The site on ferrous iron transport protein A from Sphingosinicellaceae poses a mixed chemical problem. Leucine, methionine and isoleucine side chains lie among arginines and acidic residues, so a binder must cover hydrophobic surface without stranding the charges beside it.

Target sequence, possibly one domain of the protein: MRTLNDLRRGERAVIARIAGVGGDEITVRRLHEMGFDDGVEVEMLHRGPVGGDPLALRVGSMVVGLRKALAGMIEIEAAAAFAEAAE

Starting antibody Fv: VH: DVHLQESGPGLVKPSQSLSLTCYVTGYSITSGHSWTWIRQFPGNKLEWMGYINFNGNTNYNPSLKNRISITRDTSKNQFFLKLNSVTAEDTASYYCAALMDLFTTEMDYWGQGTTLTVSS VL: QIVLTQSPAIMSASPGEKVTLTCSASSTVSNIAMYWYQQKPGSSPKLWIYSTSNLASGVPARFSGSGSGTSYSLTISSLEAEDGASYFCHQQSQSPFTFGGGTKLEIK

Co-folded model of the target and the binder:
């Protein structure tokens, strides 16, 4: 299962599911406020210099920071079906 | 560098409202973070009061919900605390802060704090 | 709300000793949302440990954090004089976010 924390620089992916992430409602509410939701495309821009934490993600027109621990809980799918399909 | 500085009256009478301003430099309050008010009582107990995040959404401690308002002026890069109907139990040092959380790309930042006394 | 309990309120130890500070939660805290702060007199709190076990920038390697569920700790492997401070645990797993009552660590 791939998560946001598996993204490489410049890689795009689509959020698969955020319901129940972090085991509490406040984490999911905050993710929604940042523009994360099922089916939303994200792009990994860069990582922090210490331990690759946090991730800087493009979500729509915003750049949003996300710590590795939370990124590792958010499942993703391949962006653009033709580019990612194994066919 | 990011800098936060509280400003307020120092002394407030019971039943009045306290109003504090946090001046933020070195970072736009609309670019990230949850812009937070925290107070520290005599005896050092810390209480998270609430925040206004970079998108303008607020989250308040339910113990204060009927008395607290956190607002901002994005053109001045400032955010504010209003606490109504104060009593002596509201005497504390008040900090503004941008706390480390799961969404920041920055370290946490705190103002130096300002002491507010509620007394007749 | 989640109540964080730190006992004892005051602890004394000598340089070179191993010190462990504890934080007990009234209900489960997600360990990615547990934090520790250090505060010296006259200063604001400083982030010391984030997400249970990660040291904030500039924190000496003698510090470590561990825990899960309702039981968390901060350990200093070999105490130094500069480590005298108050230490607070803090959770952001459930709103309202809360701090522990703190442990004041005094250097003998």
């Amino acid at each position: 299962m791939r998560t946001l924390n598996d993204l490489r620089r410049g890689e795009r992916a689509v959020i698969a599911r955020i319901a129940g992430v972090g085991g509490d409602e406040i984490t999911v509410r905050r993710l929604h406020e940042m523009g994360f939701d099922d089916g939303v495309e994200v792009e990994m821009l860069h990582r922090g210099p210490v331990g690759g934490d946090p991730l800087a993600l493009r979500v729509g027109s915003m750049v949003v920071g996300l710590r590795k621990a939370l990124a590792g809980m958010i499942e993703i799918e391949a962006a653009a079906a033709f580019a990612e399909a194994a066919e | 560098d990011v800098h936060l500085q509280e400003s307020g009256p120092g002394l407030v009478k019971p039943s009045q409202s306290l109003s504090l301003t946090c001046y933020v430099t070195g970072y736009s309050i609309t670019s990230g973070h949850s812009w937070t008010w925290i107070r520290q009582f005599p005896g050092n107990k810390l209480e998270w009061m609430g925040y206004i995040n970079f998108n303008g959404n607020t989250n308040y401690n339910p113990s204060l919900k009927n008395r607290i308002s956190i607002t901002r002026d994005t053109s001045k890069n400032q955010f504010f605390l209003k606490l109504n109907s104060v009593t002596a139990e509201d005497t504390a040092s008040y900090y503004c802060a941008a706390l480390m959380d799961l969404f920041t790309t920055e370290m946490d930042y705190w103002g130096q704090g300002t002491t507010l006394t509620v007394s007749s | 709300q989640i109540v964080l309990t730190q006992s004892p309120a005051i602890m004394s130890a000598s340089p070179g000793e191993k010190v462990t500070l504890t934080c007990s939660a009234s209900s489960t805290v997600s360990n990615i949302a547990m934090y520790w702060y250090q505060q010296k007199p006259g200063s604001s709190p400083k982030l010391w440990i984030y997400s249970t076990s990660n040291l904030a920038s500039g924190v000496p390697a003698r510090f470590s954090g561990s825990g899960s569920g309702t039981s968390y700790s901060l350990t200093i492997s070999s105490l130094e004089a500069e480590d005298g401070a108050s230490y607070f645990c803090h959770q952001q797993s459930q709103s309202p976010f809360t701090f522990g009552g703190g442990t004041k660590l005094e250097i003998k």

All structures and binding outcomes here come from a model, and none is measured. Numbering is sequential along each chain. Each round is compared with the template, the best design so far.

At the start, heavy-chain F103 in CDR-H3 lies against target R30, L31, M34, L66 and L70, while heavy-chain L102 pairs its backbone with target R67. CDR-H2 meets the target around E33 and M34, and CDR-L3 covers target I26.

## Round 1: heavy-chain T105W

Here heavy-chain T105W is examined, and predicted binding is greatly diminished. This CDR-H3 threonine only grazes target P54 and R67. With tryptophan, the model cannot place the antibody reliably, perhaps because the indole is too bulky. The template stays.

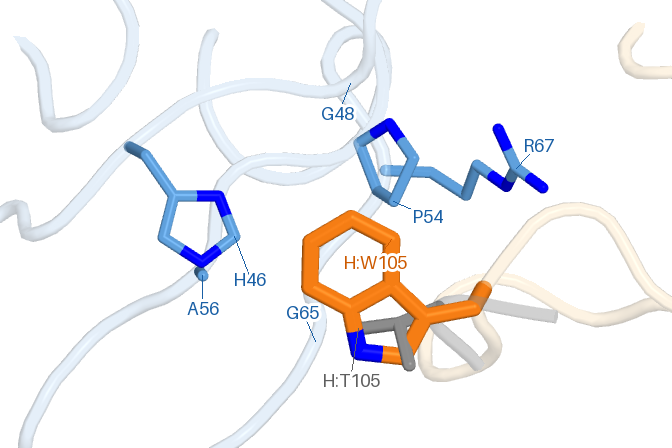
Heavy-chain T105W near target P54 and R67, with the old side chain gray, the new one orange and target residues blue. Here and below, any dashes link polar atoms that lie close in one sampled model; some don't hold up in repeat predictions, and the text doesn't count them.

## Round 2: light-chain Y50E + F97L

If you make light-chain Y50E + F97L, predicted binding goes up. Framework Y50 has no lasting target contact, whereas glutamate forms a salt bridge with target R67. In CDR-L3, leucine covers target I26 as phenylalanine did. The new charge pair is a plausible cause, though neither mutation is tested alone. Both enter the template.

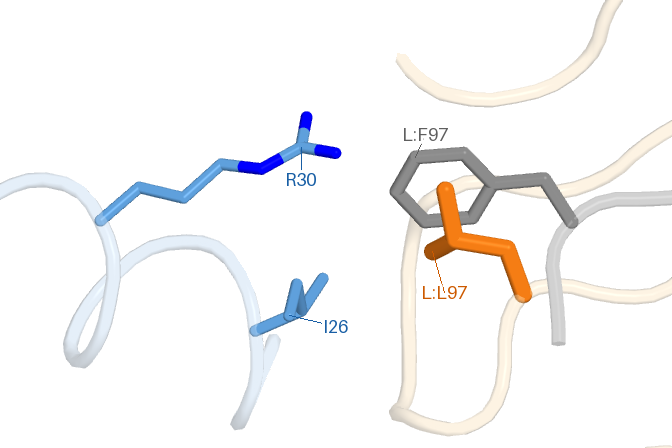
Light-chain F97L beside target I26 and R30.

## Round 3: light-chain S95D

The light-chain S95D variant is predicted to bind worse. In CDR-L3, serine's backbone hydrogen bond to target E25 gives way to aspartate's contact with I26 and salt bridge with R29. Heavy-chain N59 loses its own hydrogen bond to R29, so the bridge may merely replace an existing interaction. The template keeps serine.

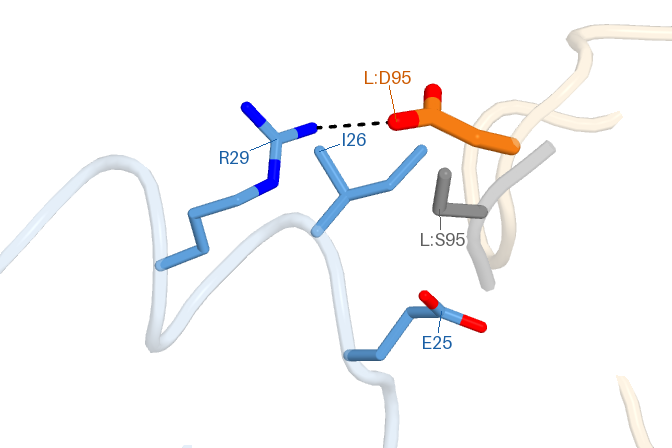
Light-chain S95D with target E25, I26 and R29.

## Round 4: heavy-chain Y51A + F103V

With heavy-chain Y51A + F103V, modelled binding is greatly diminished. Y51 in CDR-H2 brushes target I26, R30 and E33, while F103 spans the hydrophobic patch. The variant has no dependable modelled placement. Removing both rings probably leaves unfilled space, and neither mutation is kept.

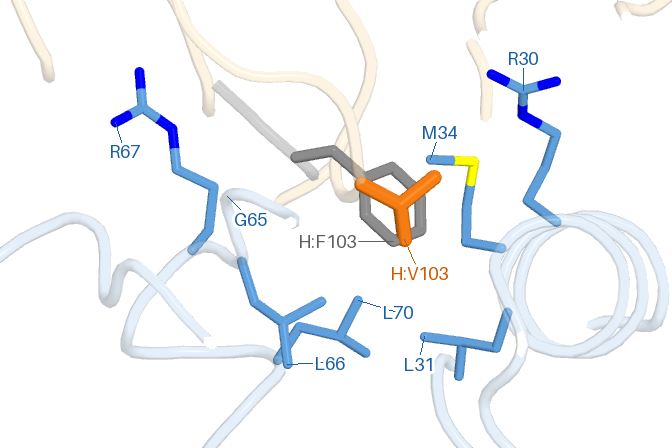
Heavy-chain F103V among target R30, L31, M34, L66 and L70.

## Round 5: light-chain A33S

Make light-chain A33S, and predicted binding rises. The CDR-L1 alanine only skims target D24, whereas serine hydrogen-bonds to it. A hydroxyl seems to suit this spot, giving the acidic residue a partner with little added bulk. S33 joins the template.

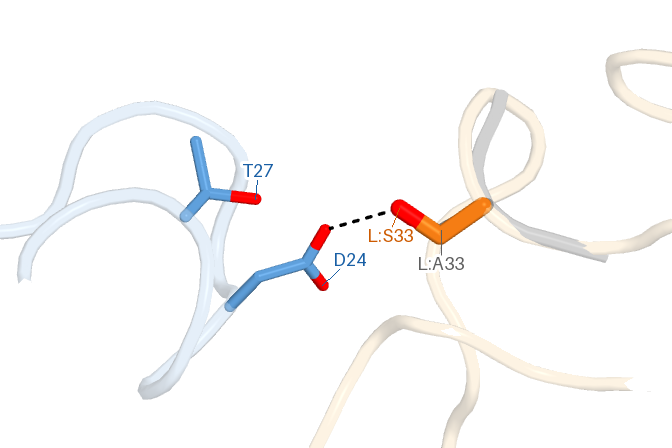
Light-chain A33S near target D24 and T27.

## Round 6: heavy-chain L102F + light-chain S30D

The heavy-chain L102F + light-chain S30D variant is expected to bind far worse. L102 pairs with the target R67 backbone and touches L70, while S30 in CDR-L1 hydrogen-bonds to the target G22 backbone. The model finds no convincing arrangement for the variant. The ring may crowd its site, or the aspartate may repel target D24. Both are dropped.

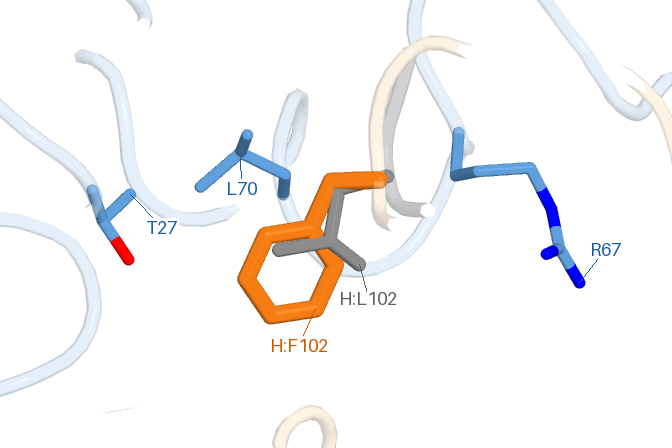
Heavy-chain L102F with target T27, R67 and L70.

## Round 7: heavy-chain Y51F + T104N

Here heavy-chain Y51F + T104N is examined, and predicted binding is diminished. Y51 now hydrogen-bonds to target E33, but phenylalanine lacks the hydroxyl and holds no lasting contact. Position 104 grazes target R67 with either residue. Neighbouring CDR-H2 contacts also disappear, suggesting that the hydroxyl helps seat this loop. The template is unchanged.

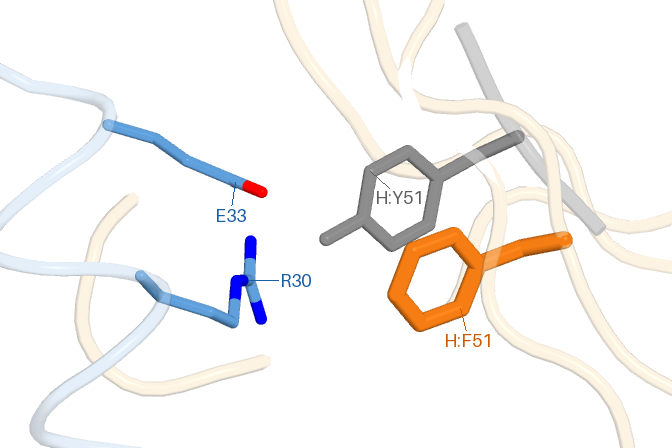
Heavy-chain Y51F beside target R30 and E33.

## Round 8: heavy-chain N59K + light-chain S95D + L97I

If you combine heavy-chain N59K with light-chain S95D + L97I, predicted binding goes up. In CDR-H2, K59 still rests against target R29 but trades asparagine's hydrogen bond for like-charge proximity. Light-chain D95 bridges to R29, touches I26 and keeps the backbone bond to E25, despite the nearby negative charge. I97 preserves contact with target I26, and heavy-chain Y51 switches its hydrogen bond from E33 to R29.

Since S95D alone fares worse, its value appears to depend on its neighbours. All three mutations are carried forward.

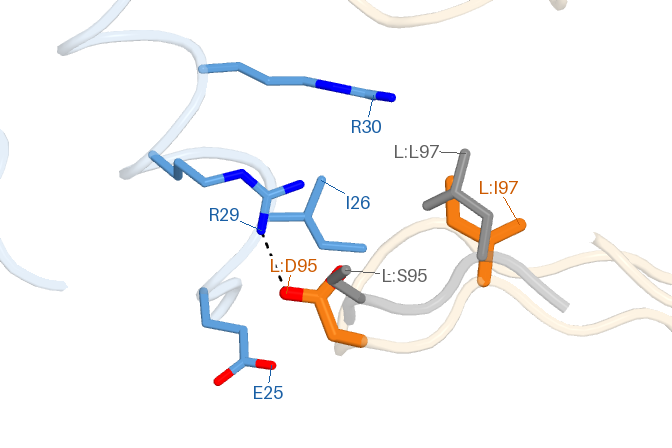
Light-chain S95D + L97I with target E25, I26, R29 and R30.

## Round 9: heavy-chain L102I + T104S

The heavy-chain L102I + T104S variant binds worse, the model predicts. Isoleucine still touches target R67 and L70 but loses the backbone pairing with R67, possibly because branching near the backbone alters the loop. Serine at 104, like threonine, only brushes R67. Neither is adopted.

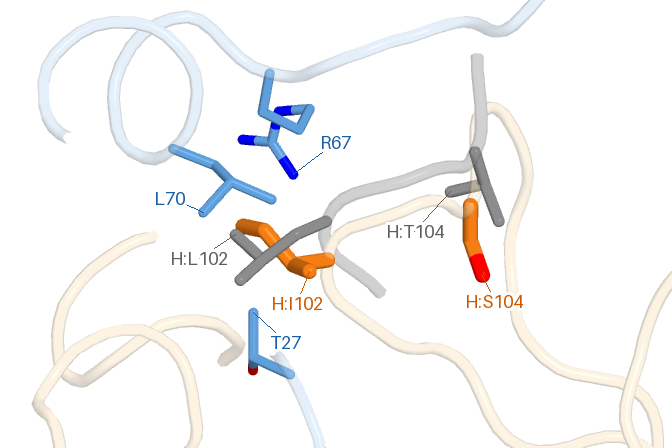
Heavy-chain L102I + T104S near target T27, R67 and L70.

## Round 10: light-chain I32A + D95Q

With light-chain I32A + D95Q, computed binding is diminished. I32 in CDR-L1 lies against target A69 and M73, which alanine hardly reaches. Q95 retains contact with target I26 but loses the R29 salt bridge and the backbone bond to E25. Either loss could matter, and the template stands.

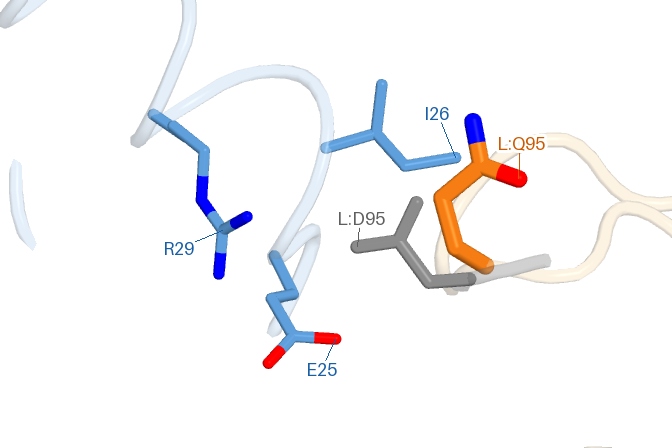
Light-chain D95Q with target E25, I26 and R29.

## Round 11: heavy-chain N53K + N57R + light-chain S30R

Make heavy-chain N53K + N57R with light-chain S30R, and predicted binding falls sharply. In CDR-H2, K53 forfeits asparagine's hydrogen bond to target E33, and R57 loses even a glancing contact. Light-chain R30 replaces serine's hydrogen bond to target D24 with simple contact and a bond to the G22 backbone. No salt bridge appears, so these long side chains seem poorly placed for the nearby acids. None is kept.

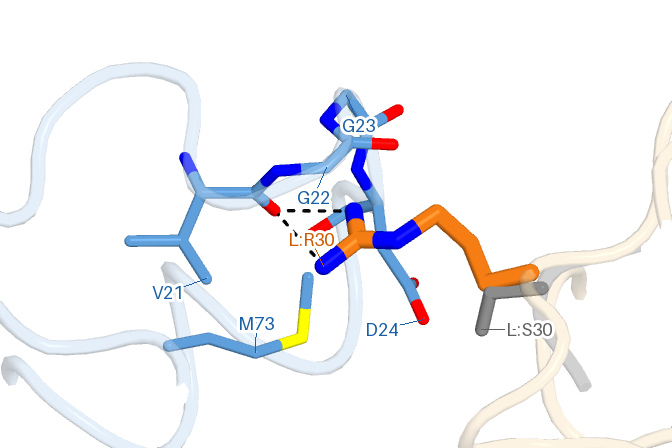
Light-chain S30R near target G22, G23 and D24.

## Round 12: heavy-chain F103M

The heavy-chain F103M variant is predicted to bind about equally. Methionine retains target R30, L31, M34 and L66, though not L70. A long, flexible hydrophobic side chain can apparently stand in for the ring. The template keeps phenylalanine.

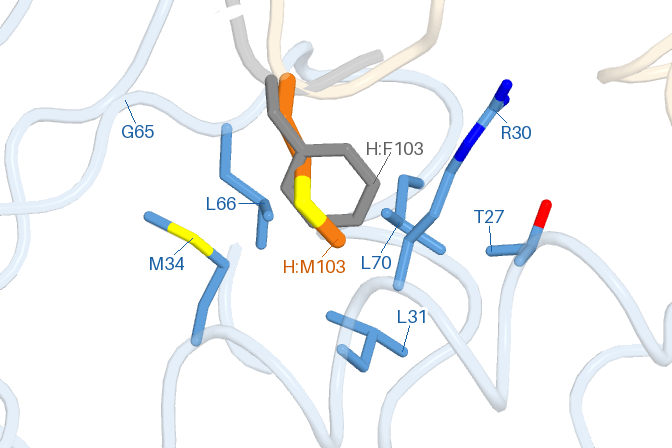
Heavy-chain F103M among target R30, L31, M34, L66 and L70.

## Round 13: heavy-chain T105N + light-chain S30E

Here heavy-chain T105N + light-chain S30E is examined, and predicted binding is diminished. N105 touches target P54 just as threonine does. E30 lies against target G23 and D24 without serine's hydrogen bond, plausibly an unfavorable meeting of acids. Heavy-chain F54 also loses target M34 and M62. Both mutations are discarded.

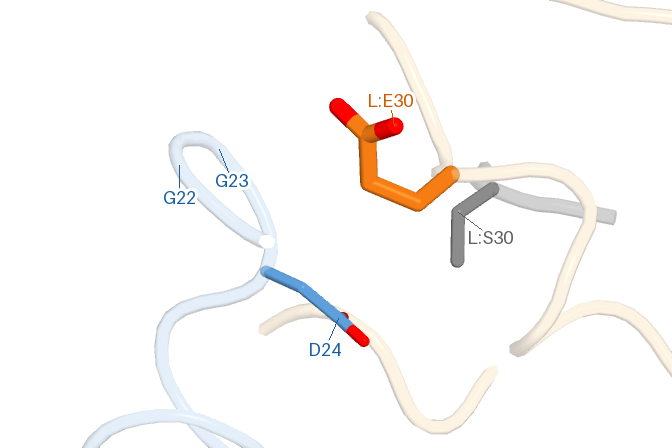
Light-chain S30E beside target G22, G23 and D24.

## Round 14: heavy-chain N55L + E106D

If you make heavy-chain N55L + E106D, predicted binding goes up. In CDR-H2, leucine grazes target E33 as asparagine did, and also brushes M62. Position 106 in CDR-H3 has no lasting target contact either way. Heavy-chain T104 gains a backbone hydrogen bond to target R67, but the mutated residues' own contacts do not explain the gain. Both enter the template.

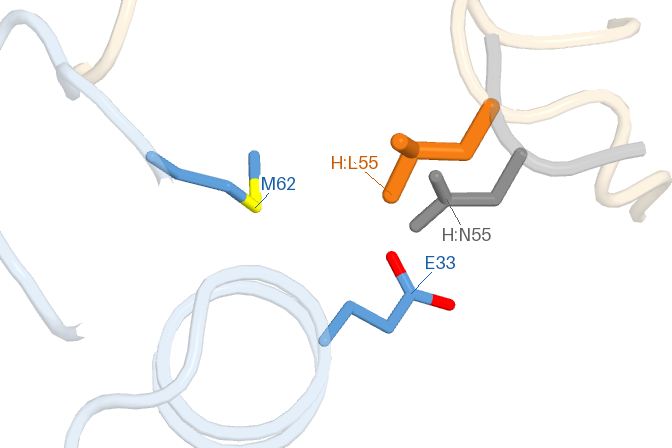
Heavy-chain N55L near target E33 and M62.

## Round 15: heavy-chain D101E + F103L + light-chain D95R

The heavy-chain D101E + F103L + light-chain D95R variant is expected to bind far worse. In CDR-H3, E101 turns a marginal contact with target R30 into a salt bridge, and L103 reaches the same residues as phenylalanine. Light-chain R95, however, replaces the salt bridge to target R29 with like-charge proximity and loses the E25 backbone bond. That reversal is the likeliest cause, though it is not isolated. The template stays.

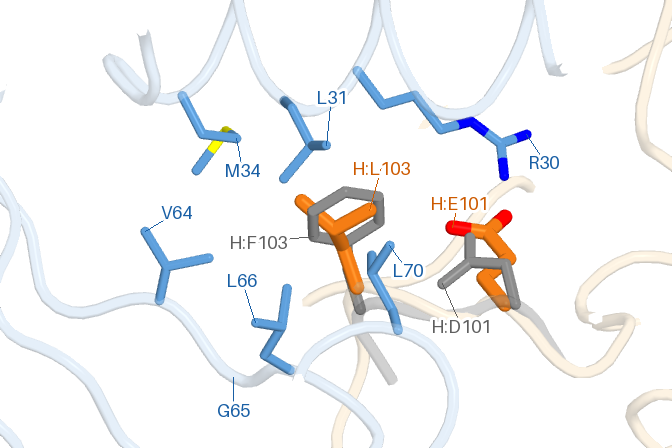
Heavy-chain D101E + F103L with target R30, L31, M34, L66 and L70.

## Round 16: light-chain S93K + Q94K

With light-chain S93K + Q94K, modelled binding is greatly diminished. In CDR-L3, K93 keeps the backbone pairing with target E25 and I26 and adds contact with D24. K94 still touches E25 but loses glutamine's hydrogen bond to the G23 backbone. Neither lysine forms a salt bridge, so their charges may go uncompensated. Neither is retained.

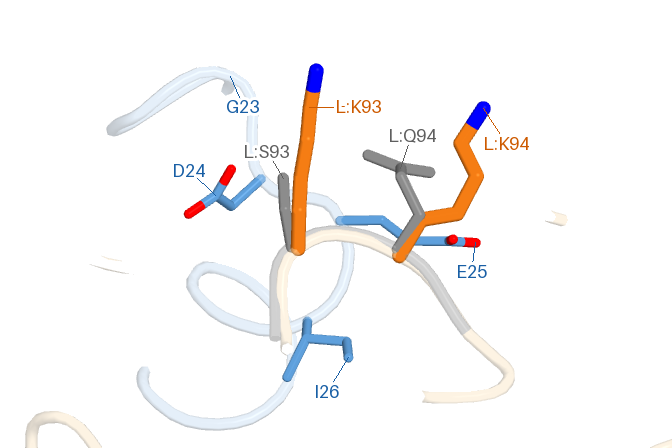
Light-chain S93K + Q94K along target G23, D24, E25 and I26.

## Round 17: heavy-chain L102D + light-chain Q94T

Make heavy-chain L102D + light-chain Q94T, and predicted binding drops steeply. D102 keeps the target R67 backbone pairing and L70 contact but loses T27, and a carboxylate against leucine is probably costly. T94 still touches target E25 but loses the G23 hydrogen bond. The template is unchanged.

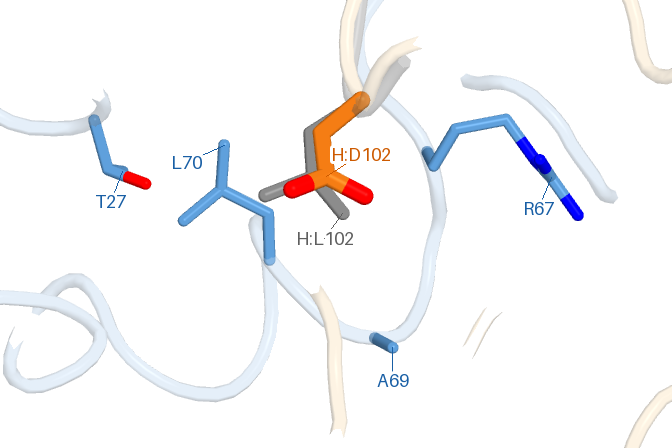
Heavy-chain L102D near target T27, R67 and L70.

## The resulting design

The best design is the round 14 template, with a confidently modelled interface and far better predicted binding than the start. It carries heavy-chain N55L + N59K + E106D and light-chain A33S + Y50E + S95D + F97I.

Final sequence: VH: DVHLQESGPGLVKPSQSLSLTCYVTGYSITSGHSWTWIRQFPGNKLEWMGYINFLGNTKYNPSLKNRISITRDTSKNQFFLKLNSVTAEDTASYYCAALMDLFTTDMDYWGQGTTLTVSS VL: QIVLTQSPAIMSASPGEKVTLTCSASSTVSNISMYWYQQKPGSSPKLWIESTSNLASGVPARFSGSGSGTSYSLTISSLEAEDGASYFCHQQSQDPITFGGGTKLEIK

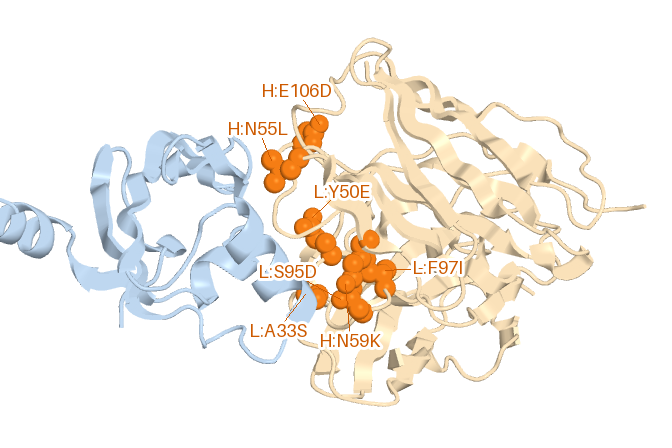
The whole final complex, with the target pale blue, the binder pale orange and side chains that differ from the start as orange spheres.

## What this target wants

The predictions favor a hydrophobic core: phenylalanine or methionine at heavy-chain 103 against target L31, M34 and L66, and leucine at 102, touching L70 and pairing with the R67 backbone. Heavy-chain F54 covers target M34 and M62, while light-chain I32 covers A69 and L70, and I97 covers I26.

Around that core, they favor acids facing the target's arginines: light-chain E50 at R67 and, with heavy-chain K59 and light-chain I97 present, light-chain D95 at R29. The target's acidic edges appear to prefer neutral hydrogen-bonding residues, namely light-chain S30 and S33 at D24, light-chain Q94 at the G23 backbone, and heavy-chain N53 at E33. The heavy-chain Y51 hydroxyl also seems worth keeping.

The clearest thing to avoid is tryptophan at heavy-chain 105. Combined mutations also argue, less directly, against shrinking heavy-chain 51 and 103, replacing heavy-chain L102, putting charge at light-chain 30, or adding basic residues at heavy-chain 53 and 57 or light-chain 93 to 95.